The target is a TerB family tellurite resistance protein from Cyanophyceae.

Target sequence: MNTYKTLLAFVLALNDLDTPLTQAEKNILGEIGDQLDAQPLAWESYTQPHLLKMITANPRLDQLYKTYQSQLNNTGDIPLELLPTPAEIQQLSNTSNFWAMKGFPPKSPPTGYDQQINNVVIVTSRSKQPETAVKKLPWEKIKHFLNNQSN

Starting binder sequence: MPAKELSEEDKAYARQDVRYFAKEMKDLAEEDPEFAKERIRRYLRASVPVFEKNGIDLKDLDELYRFYKSLQ

The two are predicted to dock like this:
């Protein structure tokens, strides 16, 4: 599964999670957000295995994640307009003095999916309660789209 | 399946990104040293394990760490 589908499955699972994350889980998620921000090229070598380890250690989150992973693996690309907009993501960050890093130019242009989904994870990972913060974003259109793909 | 290692091209890019980031943080520190310090802390926390995992020379990160310490 490509980078954005793994992260999208995770944020959808987190959106559906009805129990709070532990402090240990919040710390790991903060590290993942920092890695996505600072070292995006390290996704396959470091960040993805780290994220999946956190997910599999939480049975409720793992069950939700695997459901969305299956749905996303059985569909093509998600229409970009279904993702939270940059303005919506930025509004979520306004209370934390979040600054976007000006970095070395990317080797290839980031896709809209990578930019928006990475930014969701980065911003929510810096919240005191990431599992609550993610719910402030509009996910119903994506969920509806995924349900319709099976027919 | 084992985690994919970074290519030599990607390793070179990561090393150059450290130099760019350090320059940006020196500029930021003139305006907001506490925010620059927090940005550098996060960058180092994310980058050191990645460089170690992939066998990338830590020299530029060590230089960034010295700058970080100079900000108190």
């Amino acid at each position: 599964m490509n980078t954005y589908k793994t992260l999208l499955a995770f944020v959808l699972a987190l959106n559906d999670l009805d129990t709070p994350l532990t402090q240990a889980e919040k710390n790991i998620l903060g590290e993942i957000g920092d890695q996505l921000d600072a070292q995006p090229l390290a996704w396959e070598s470091y960040t993805q295995p780290h994220l999946l380890k956190m997910i599999t250690a939480n049975p409720r989150l793992d069950q939700l994640y695997k459901t969305y992973q299956s749905q996303l693996n059985n569909t093509g690309d998600i229409p970009l307009e279904l993702l939270p907009t940059p303005a919506e993501i930025q509004q979520l960050s306004n209370t934390s003095n979040f600054w976007a890093m000006k970095g070395f130019p990317p080797k290839s242009p980031p896709t809209g999916y990578d930019q928006q989904i990475n930014n969701v994870v980065i911003v929510t990972s810096r919240s005191k309660q990431p599992e609550t913060a993610v719910k402030k974003l509009p996910w119903e259109k994506i969920k509806h789209f995924l349900n319709n793909q099976s027919n | 399946m084992p985690a994919k290692e970074l290519s030599e091209e990607d390793k070179a890019y990561a090393r150059q990104d450290v130099r760019y980031f350090a320059k940006e943080m020196k500029d930021l520190a003139e305006e907001d040293p506490e925010f620059a310090k927090e940005r550098i802390r996060r960058y180092l926390r994310a980058s050191v394990p990645v460089f170690e995992k992939n066998g990338i020379d830590l020299k530029d990160l060590d230089e960034l760490y010295r700058f970080y310490k100079s900000l108190q």

The structures are modeled, and every effect on binding is a prediction drawn from them rather than a measurement.

Once Y13H + R42I is introduced, the binder is predicted to bind far more loosely than the parent sequence, meaning the best design so far, here the starting one. In the parent, Tyr13 on the binder's first helix lies against the target's Leu41, Phe104, Pro106 and Lys107 and hydrogen-bonds to the backbone of Pro105. Arg42, on the second helix, forms a salt bridge with the target's Asp34. The variant cannot be placed reliably on the target. Histidine has a shorter reach than tyrosine and isoleucine offers no polar partner for a carboxylate, so either could be responsible. Both are discarded.

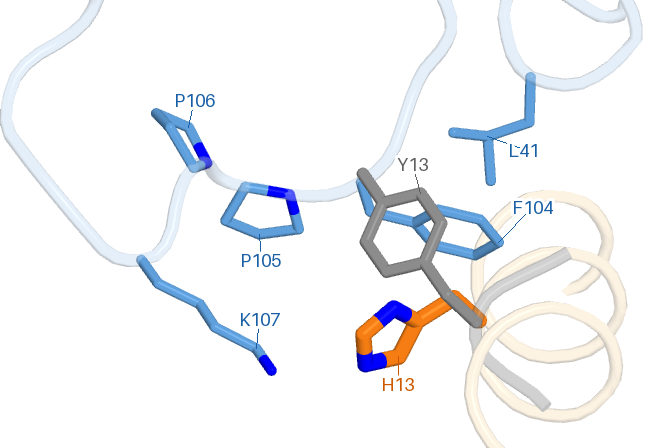
Y13H beside the target's Leu41 and Phe104 to Lys107, with the old side chain in gray, the new one in orange and target residues in blue. These views use one predicted model apiece and draw its polar contacts as dashes; some don't hold up in repeat predictions, and the text doesn't count them.

For the A46D + N54K variant, the predicted affinity declines sharply. Ala46 in the second helix rests on the target's Asp34 and Gln35, while the binder's Asn54 only grazes the target's Ser45. No dependable bound structure emerges. Aspartate would put one negative charge beside another, a plausible cause, although the lysine is not tested separately. The parent stays.

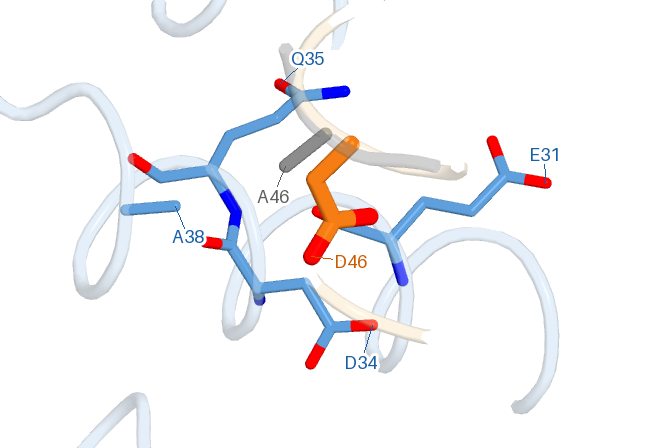
A46D laid onto the parent's pose, near the target's Glu31, Asp34, Gln35 and Ala38.

E24L is expected to weaken binding. Both glutamate and leucine at this first-helix position merely brush the target's Lys102, and the binder's Arg39 loses contact with the target's Met101. Removing a negative charge near a lysine may cost some attraction, but the contacts explain little. Glu24 is retained.

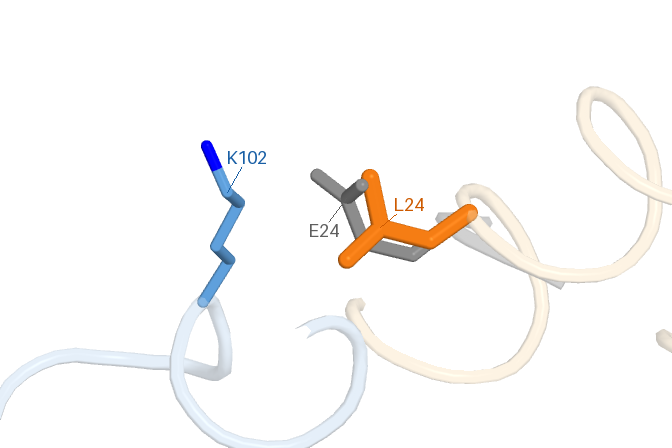
E24L next to the target's Lys102.

With F35Y + R39W, the binder appears in the model to bind less tightly. Phe35 in the second helix has no stable partner, whereas tyrosine reaches the target's Phe98 and Lys102 and hydrogen-bonds to their backbones. Tryptophan at binder position 39 meets the target's Phe98 and Trp99 in place of Met101. The binder's Asp17 also gains a salt bridge to the target's Lys107. However, the target's Phe104 leaves the binder's Tyr13, Gln16 and Asp17 for Glu24 and Met25. The new contacts may not repay the loss of that arrangement, and the pair is dropped.

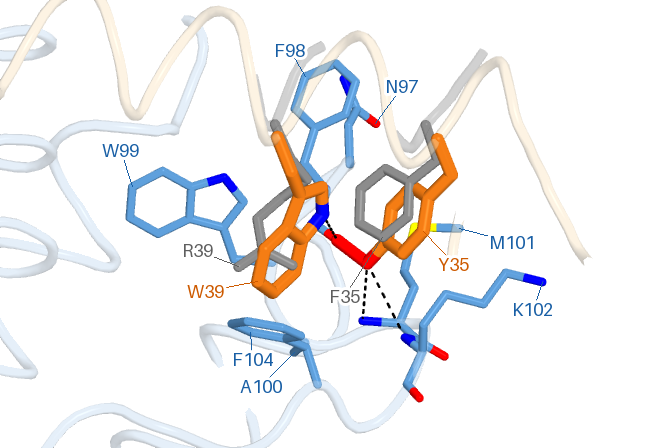
F35Y + R39W with the target's Asn97 to Lys102 and Phe104.

Once R39I + V50Y is in place, the binder is predicted to bind more loosely. Isoleucine keeps the contact that Arg39 makes with the target's Met101. Val50, in the second helix, sits among the target's Gln39, Ala42 and Tyr46, and tyrosine there trades Tyr46 for Leu41. The binder's Tyr43 gains a hydrogen bond to the target's Gln39, but its Leu6 and Asp10 lose hold of the target's Leu41. The ring may be too large for the site, though the two effects cannot be separated. The parent is unchanged.

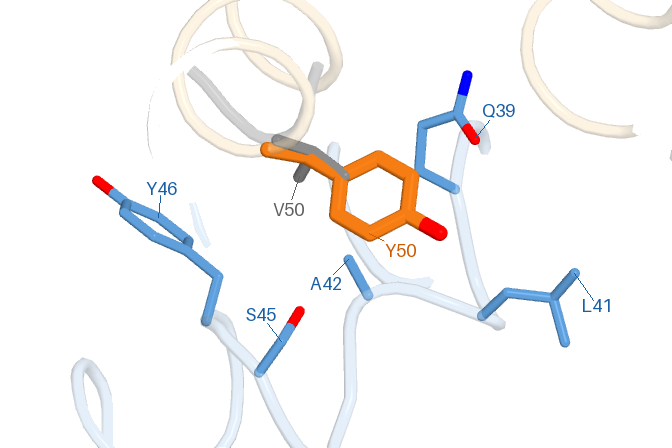
V50Y among the target's Gln39, Leu41, Ala42, Ser45 and Tyr46.

For the R45H variant, the computed affinity holds roughly steady. Arg45 in the second helix lies along the target's Glu31 and forms a salt bridge with Asp34, while histidine only skims Glu31. This salt bridge seems to contribute little, perhaps because water competes well for exposed charges. The parent keeps its arginine.

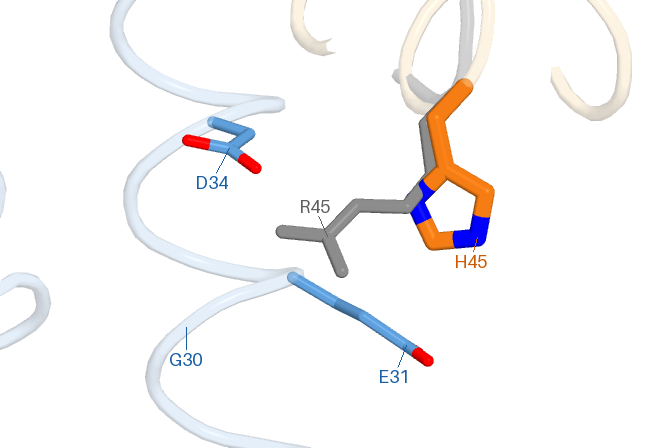
R45H near the target's Gly30, Glu31 and Asp34.

A46Y is expected to weaken binding. Tyrosine touches the target's Asp34 and Gln35, just as alanine does, but the binder shifts. Its Asp17, Arg39 and Arg42 lose their contacts with the target's Phe104, Met101 and Arg126, respectively. The helices probably approach too closely here to accommodate a ring, and the substitution is rejected.

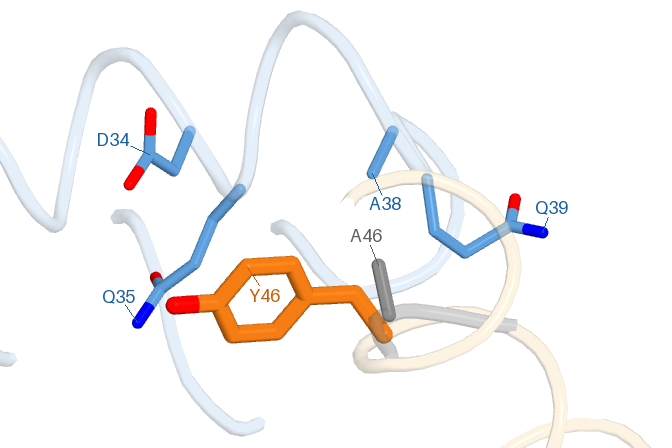
A46Y with the old binder laid onto the new pose, beside the target's Asp34, Gln35, Ala38 and Gln39.

With V50I, the binder appears in the model to bind much more tightly. Isoleucine keeps valine's contacts with the target's Gln39, Ala42 and Tyr46 and extends to Gln35. The binder's Lys53 gains a hydrogen bond to the backbone of the target's Ser45, while the binder's Pro49 loses touch with the target's Tyr46. The extra carbon probably fills the site more completely without the bulk of a ring. This design becomes the parent sequence.

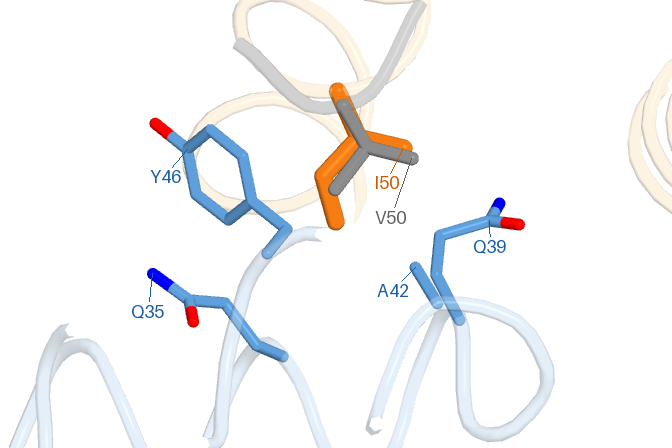
V50I among the target's Gln35, Gln39, Ala42 and Tyr46.

Once R45H + A46G is introduced, the binder is predicted to bind more tightly. In the parent, Arg45 hydrogen-bonds to the backbone of the target's Gly30 and pairs with Asp34. Histidine instead lies against Glu31 and Asp34 and hydrogen-bonds to the latter. Glycine leaves only light contact where Ala46 rested on the target's Asp34 and Gln35. The binder's Pro49 regains the target's Tyr46, although Asp10 loses the target's Leu41 and Lys53 loses its hydrogen bond.

Glycine usually destabilizes a helix, but here it may make room for the histidine to settle. R45H alone was neutral in an earlier parent, which suggests a role for glycine without isolating it. Both substitutions are carried forward.

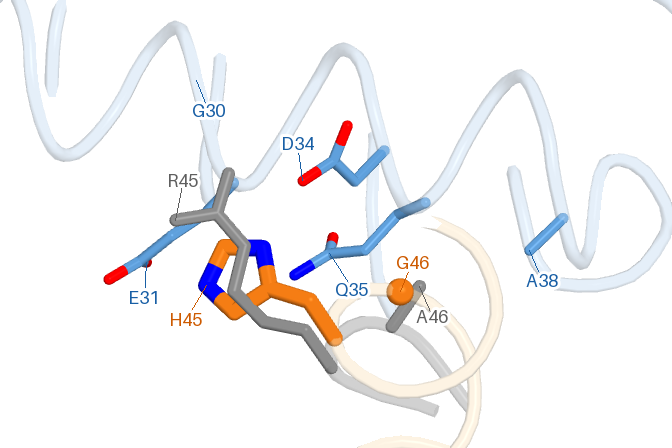
R45H + A46G facing the target's Gly30, Glu31, Asp34, Gln35 and Ala38.

For the A14T + G46D variant, the predicted affinity falls steeply. Ala14 in the first helix is just within reach of the target's Gln39, and the binder's Gly46 skims the target's Asp34, Gln35, Ala38 and Gln39. The variant finds no reliable binding position. Aspartate at position 46 has now accompanied this result twice, which points to crowding and repulsion from Asp34, though threonine, a poor helix former, may contribute. The parent stays.

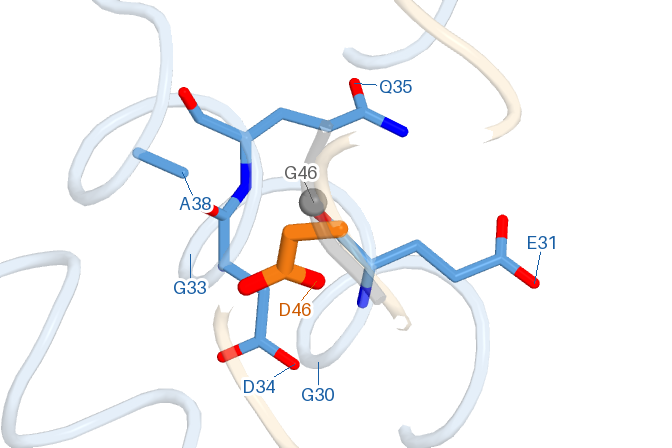
G46D laid onto the parent's pose, near the target's Glu31, Asp34, Gln35 and Ala38.

R39N is expected to leave binding about as it is. In this parent, Arg39 has no lasting contact with the target. Asparagine touches the target's Trp99, as the binder's Met25 and Phe35 now do, while the binder's Arg42 loses its salt bridge to the target's Asp34. The gains and the loss may offset each other, and the substitution is not kept.

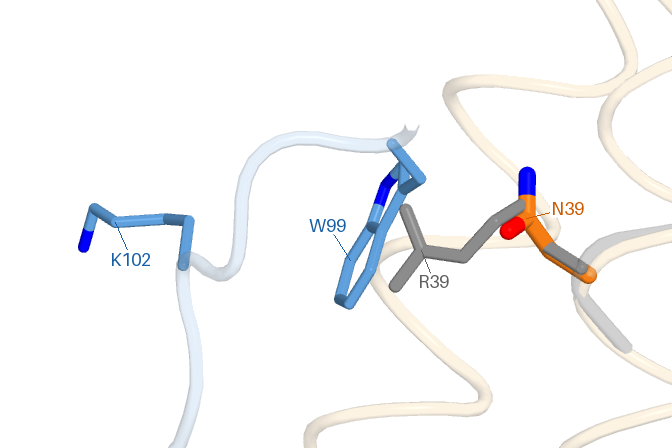
R39N near the target's Trp99 and Lys102.

With Q16L, the binder appears in the model to bind about as tightly. Gln16 in the first helix only grazes the target's Phe104, and leucine makes no consistent contact. A hydrophobic side chain presumably gains little unless it is buried against something. Glutamine stays.

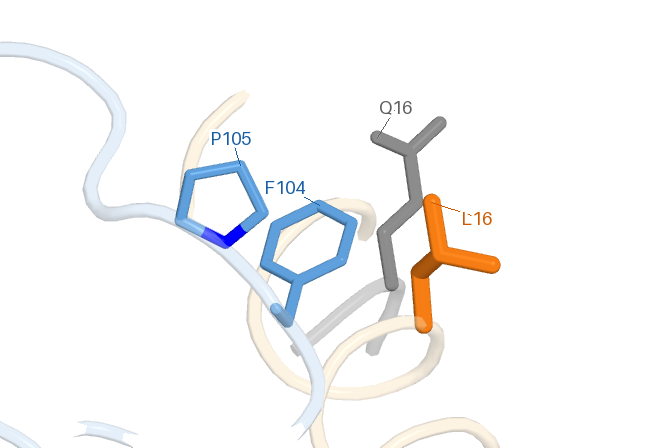
Q16L near the target's Phe104 and Pro105.

Once S47A + F51Y is in place, the binder is predicted to bind more loosely. Ser47 in the second helix hydrogen-bonds to the target's Gln39, and alanine keeps the contact but has no hydroxyl for the bond. One turn along, phenylalanine and tyrosine alike only brush Gln39. The binder's Phe35 also picks up the target's Trp99. The missing hydrogen bond is the likeliest cause, though it is not isolated, and neither substitution is kept.

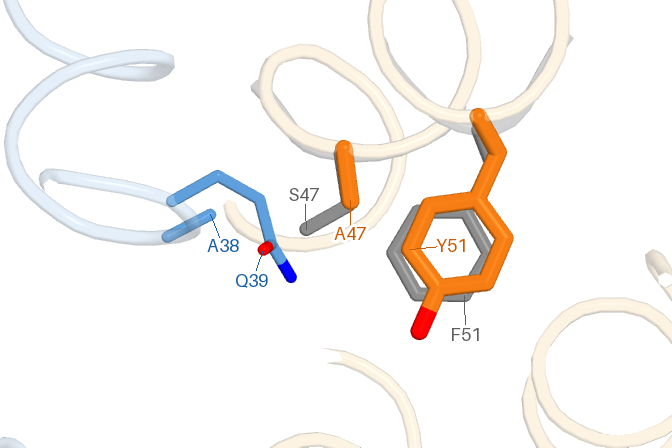
S47A + F51Y beside the target's Ala38 and Gln39.

For the D17H + E24R variant, the computed affinity declines greatly. Asp17 in the first helix lightly touches the target's Ala38, Gln39 and Phe104, whereas histidine presses against Asp37, Ala38, Met101 and Phe104. Arginine at binder position 24 meets the target's Ala100 in place of a faint contact with Lys102. The binder shifts, and its Arg39 and Tyr43 engage the target's Asp34 while Arg42 lets go. The binder's Ser47 gains a hydrogen bond to the target's Gln35, and Tyr13 loses the target's Leu41. Added bulk or the loss of negative charge may favor this less suitable fit. The parent is retained.

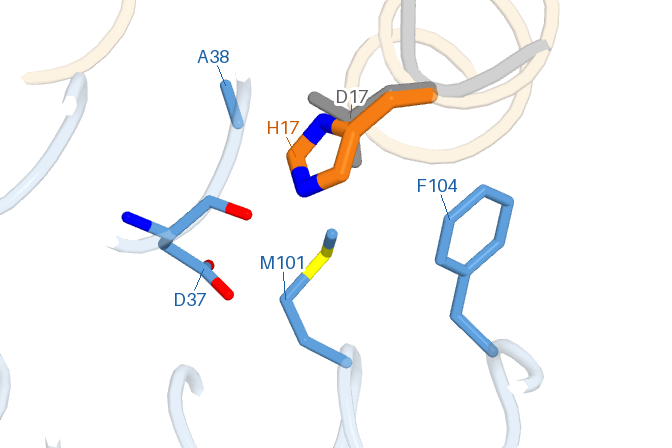
D17H with the old binder laid onto the new pose, among the target's Asp37, Ala38, Met101 and Phe104.

R42H + K53H is expected to improve binding. The binder's Arg42 pairs with the target's Asp34 but also lies close to the like charge of the target's Arg126. Histidine, usually neutral and able to both donate and accept hydrogen bonds, bonds to each of them. Further along the second helix, His53 rests on the target's Tyr46 as lysine did. The binder's Glu9 gains a salt bridge to the target's Lys107, and Asp10 recovers the target's Leu41. Relieving repulsion while keeping polar contacts is an attractive explanation, but His53 may share the credit. The pair enters the parent sequence.

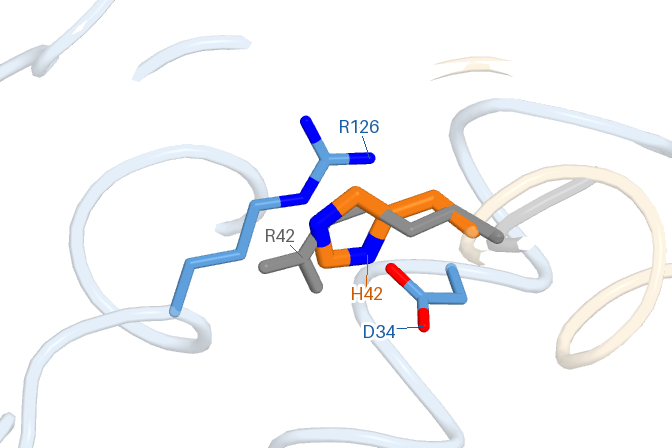
R42H with the target's Asp34 and Arg126.

With E38D, the binder appears in the model to bind about as tightly. Neither acid at this second-helix position makes a steady contact with the target, so shortening the side chain probably matters little, although the binder's Tyr13 loses some contact with the target's Pro105. Glu38 remains.

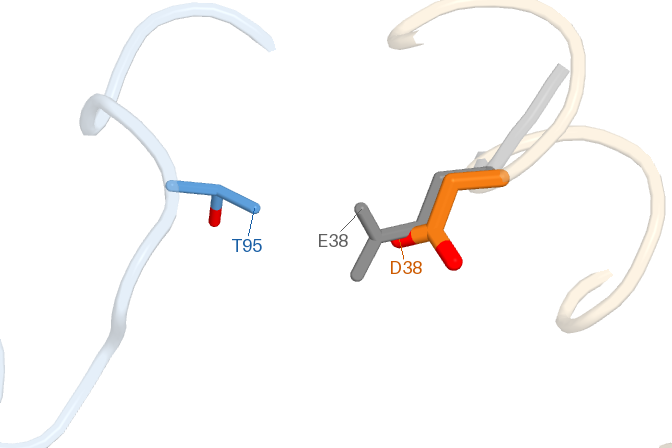
E38D near the target's Thr95.

Once I50Q + F51L is introduced, the binder is predicted to bind far more loosely. The parent's Ile50 nestles among the target's Gln35, Gln39, Ala42 and Tyr46, while its Phe51 only skims Gln39. The variant has no trustworthy bound structure. A polar, flexible glutamine probably replaces the branched hydrocarbon poorly, though leucine may also disturb the binder's own packing. Both are discarded.

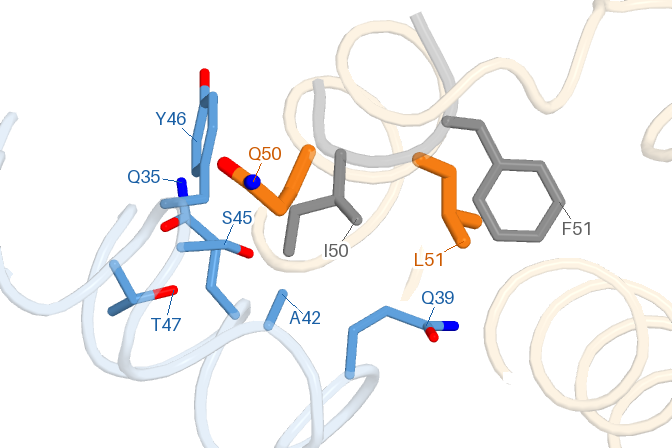
I50Q + F51L laid onto the parent's pose, near the target's Gln35, Gln39, Ala42 and Tyr46.

The best design overall carries R42H + R45H + A46G + V50I + K53H, all in the second helix. It is predicted to bind far more tightly than the starting binder, and its interface is modeled with confidence.

Final binder sequence: MPAKELSEEDKAYARQDVRYFAKEMKDLAEEDPEFAKERIRHYLHGSVPIFEHNGIDLKDLDELYRFYKSLQ

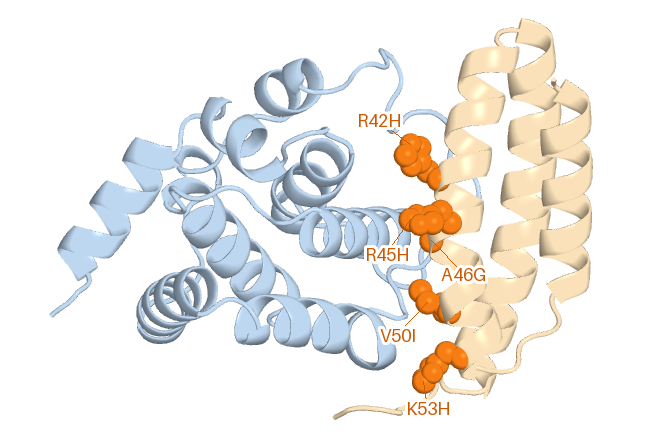
The final complex, with the target in pale blue, the binder in pale orange and the side chains that differ from the start as orange spheres.

Against this target, the predictions favor a second helix that fits closely along the surface from the target's Glu31 to Tyr46. The clearest preference is for a medium-sized, branched hydrophobic side chain, isoleucine, at binder position 50. The favored designs also have very little bulk at position 46 and a serine hydroxyl at 47 for the target's Gln39. Histidines at binder positions 42 and 45 hydrogen-bond to the target's Asp34, with His42 also bonding to Arg126, and the binder's His53 lies on the target's Tyr46. Glycine and the histidines help in paired substitutions, so their individual shares remain uncertain.

On the first helix, the predictions favor keeping Tyr13 against the target's Leu41 and its loop from Phe104 to Lys107. The binder's Asp17 and Tyr20 lie against that Phe104, its acidic Glu9 and Asp10 pair with Lys107, and Glu24 hydrogen-bonds to the backbone of the target's Gly103. The substitutions tried alone at binder positions 16, 38 and 39 make little predicted difference. The models argue against a ring at position 46 and leucine at 24 and, on evidence from pairs, against an acid at 46, a bulky or polar residue at 50, and new contacts that come at the cost of the established ones around the target's Leu41 and Phe104.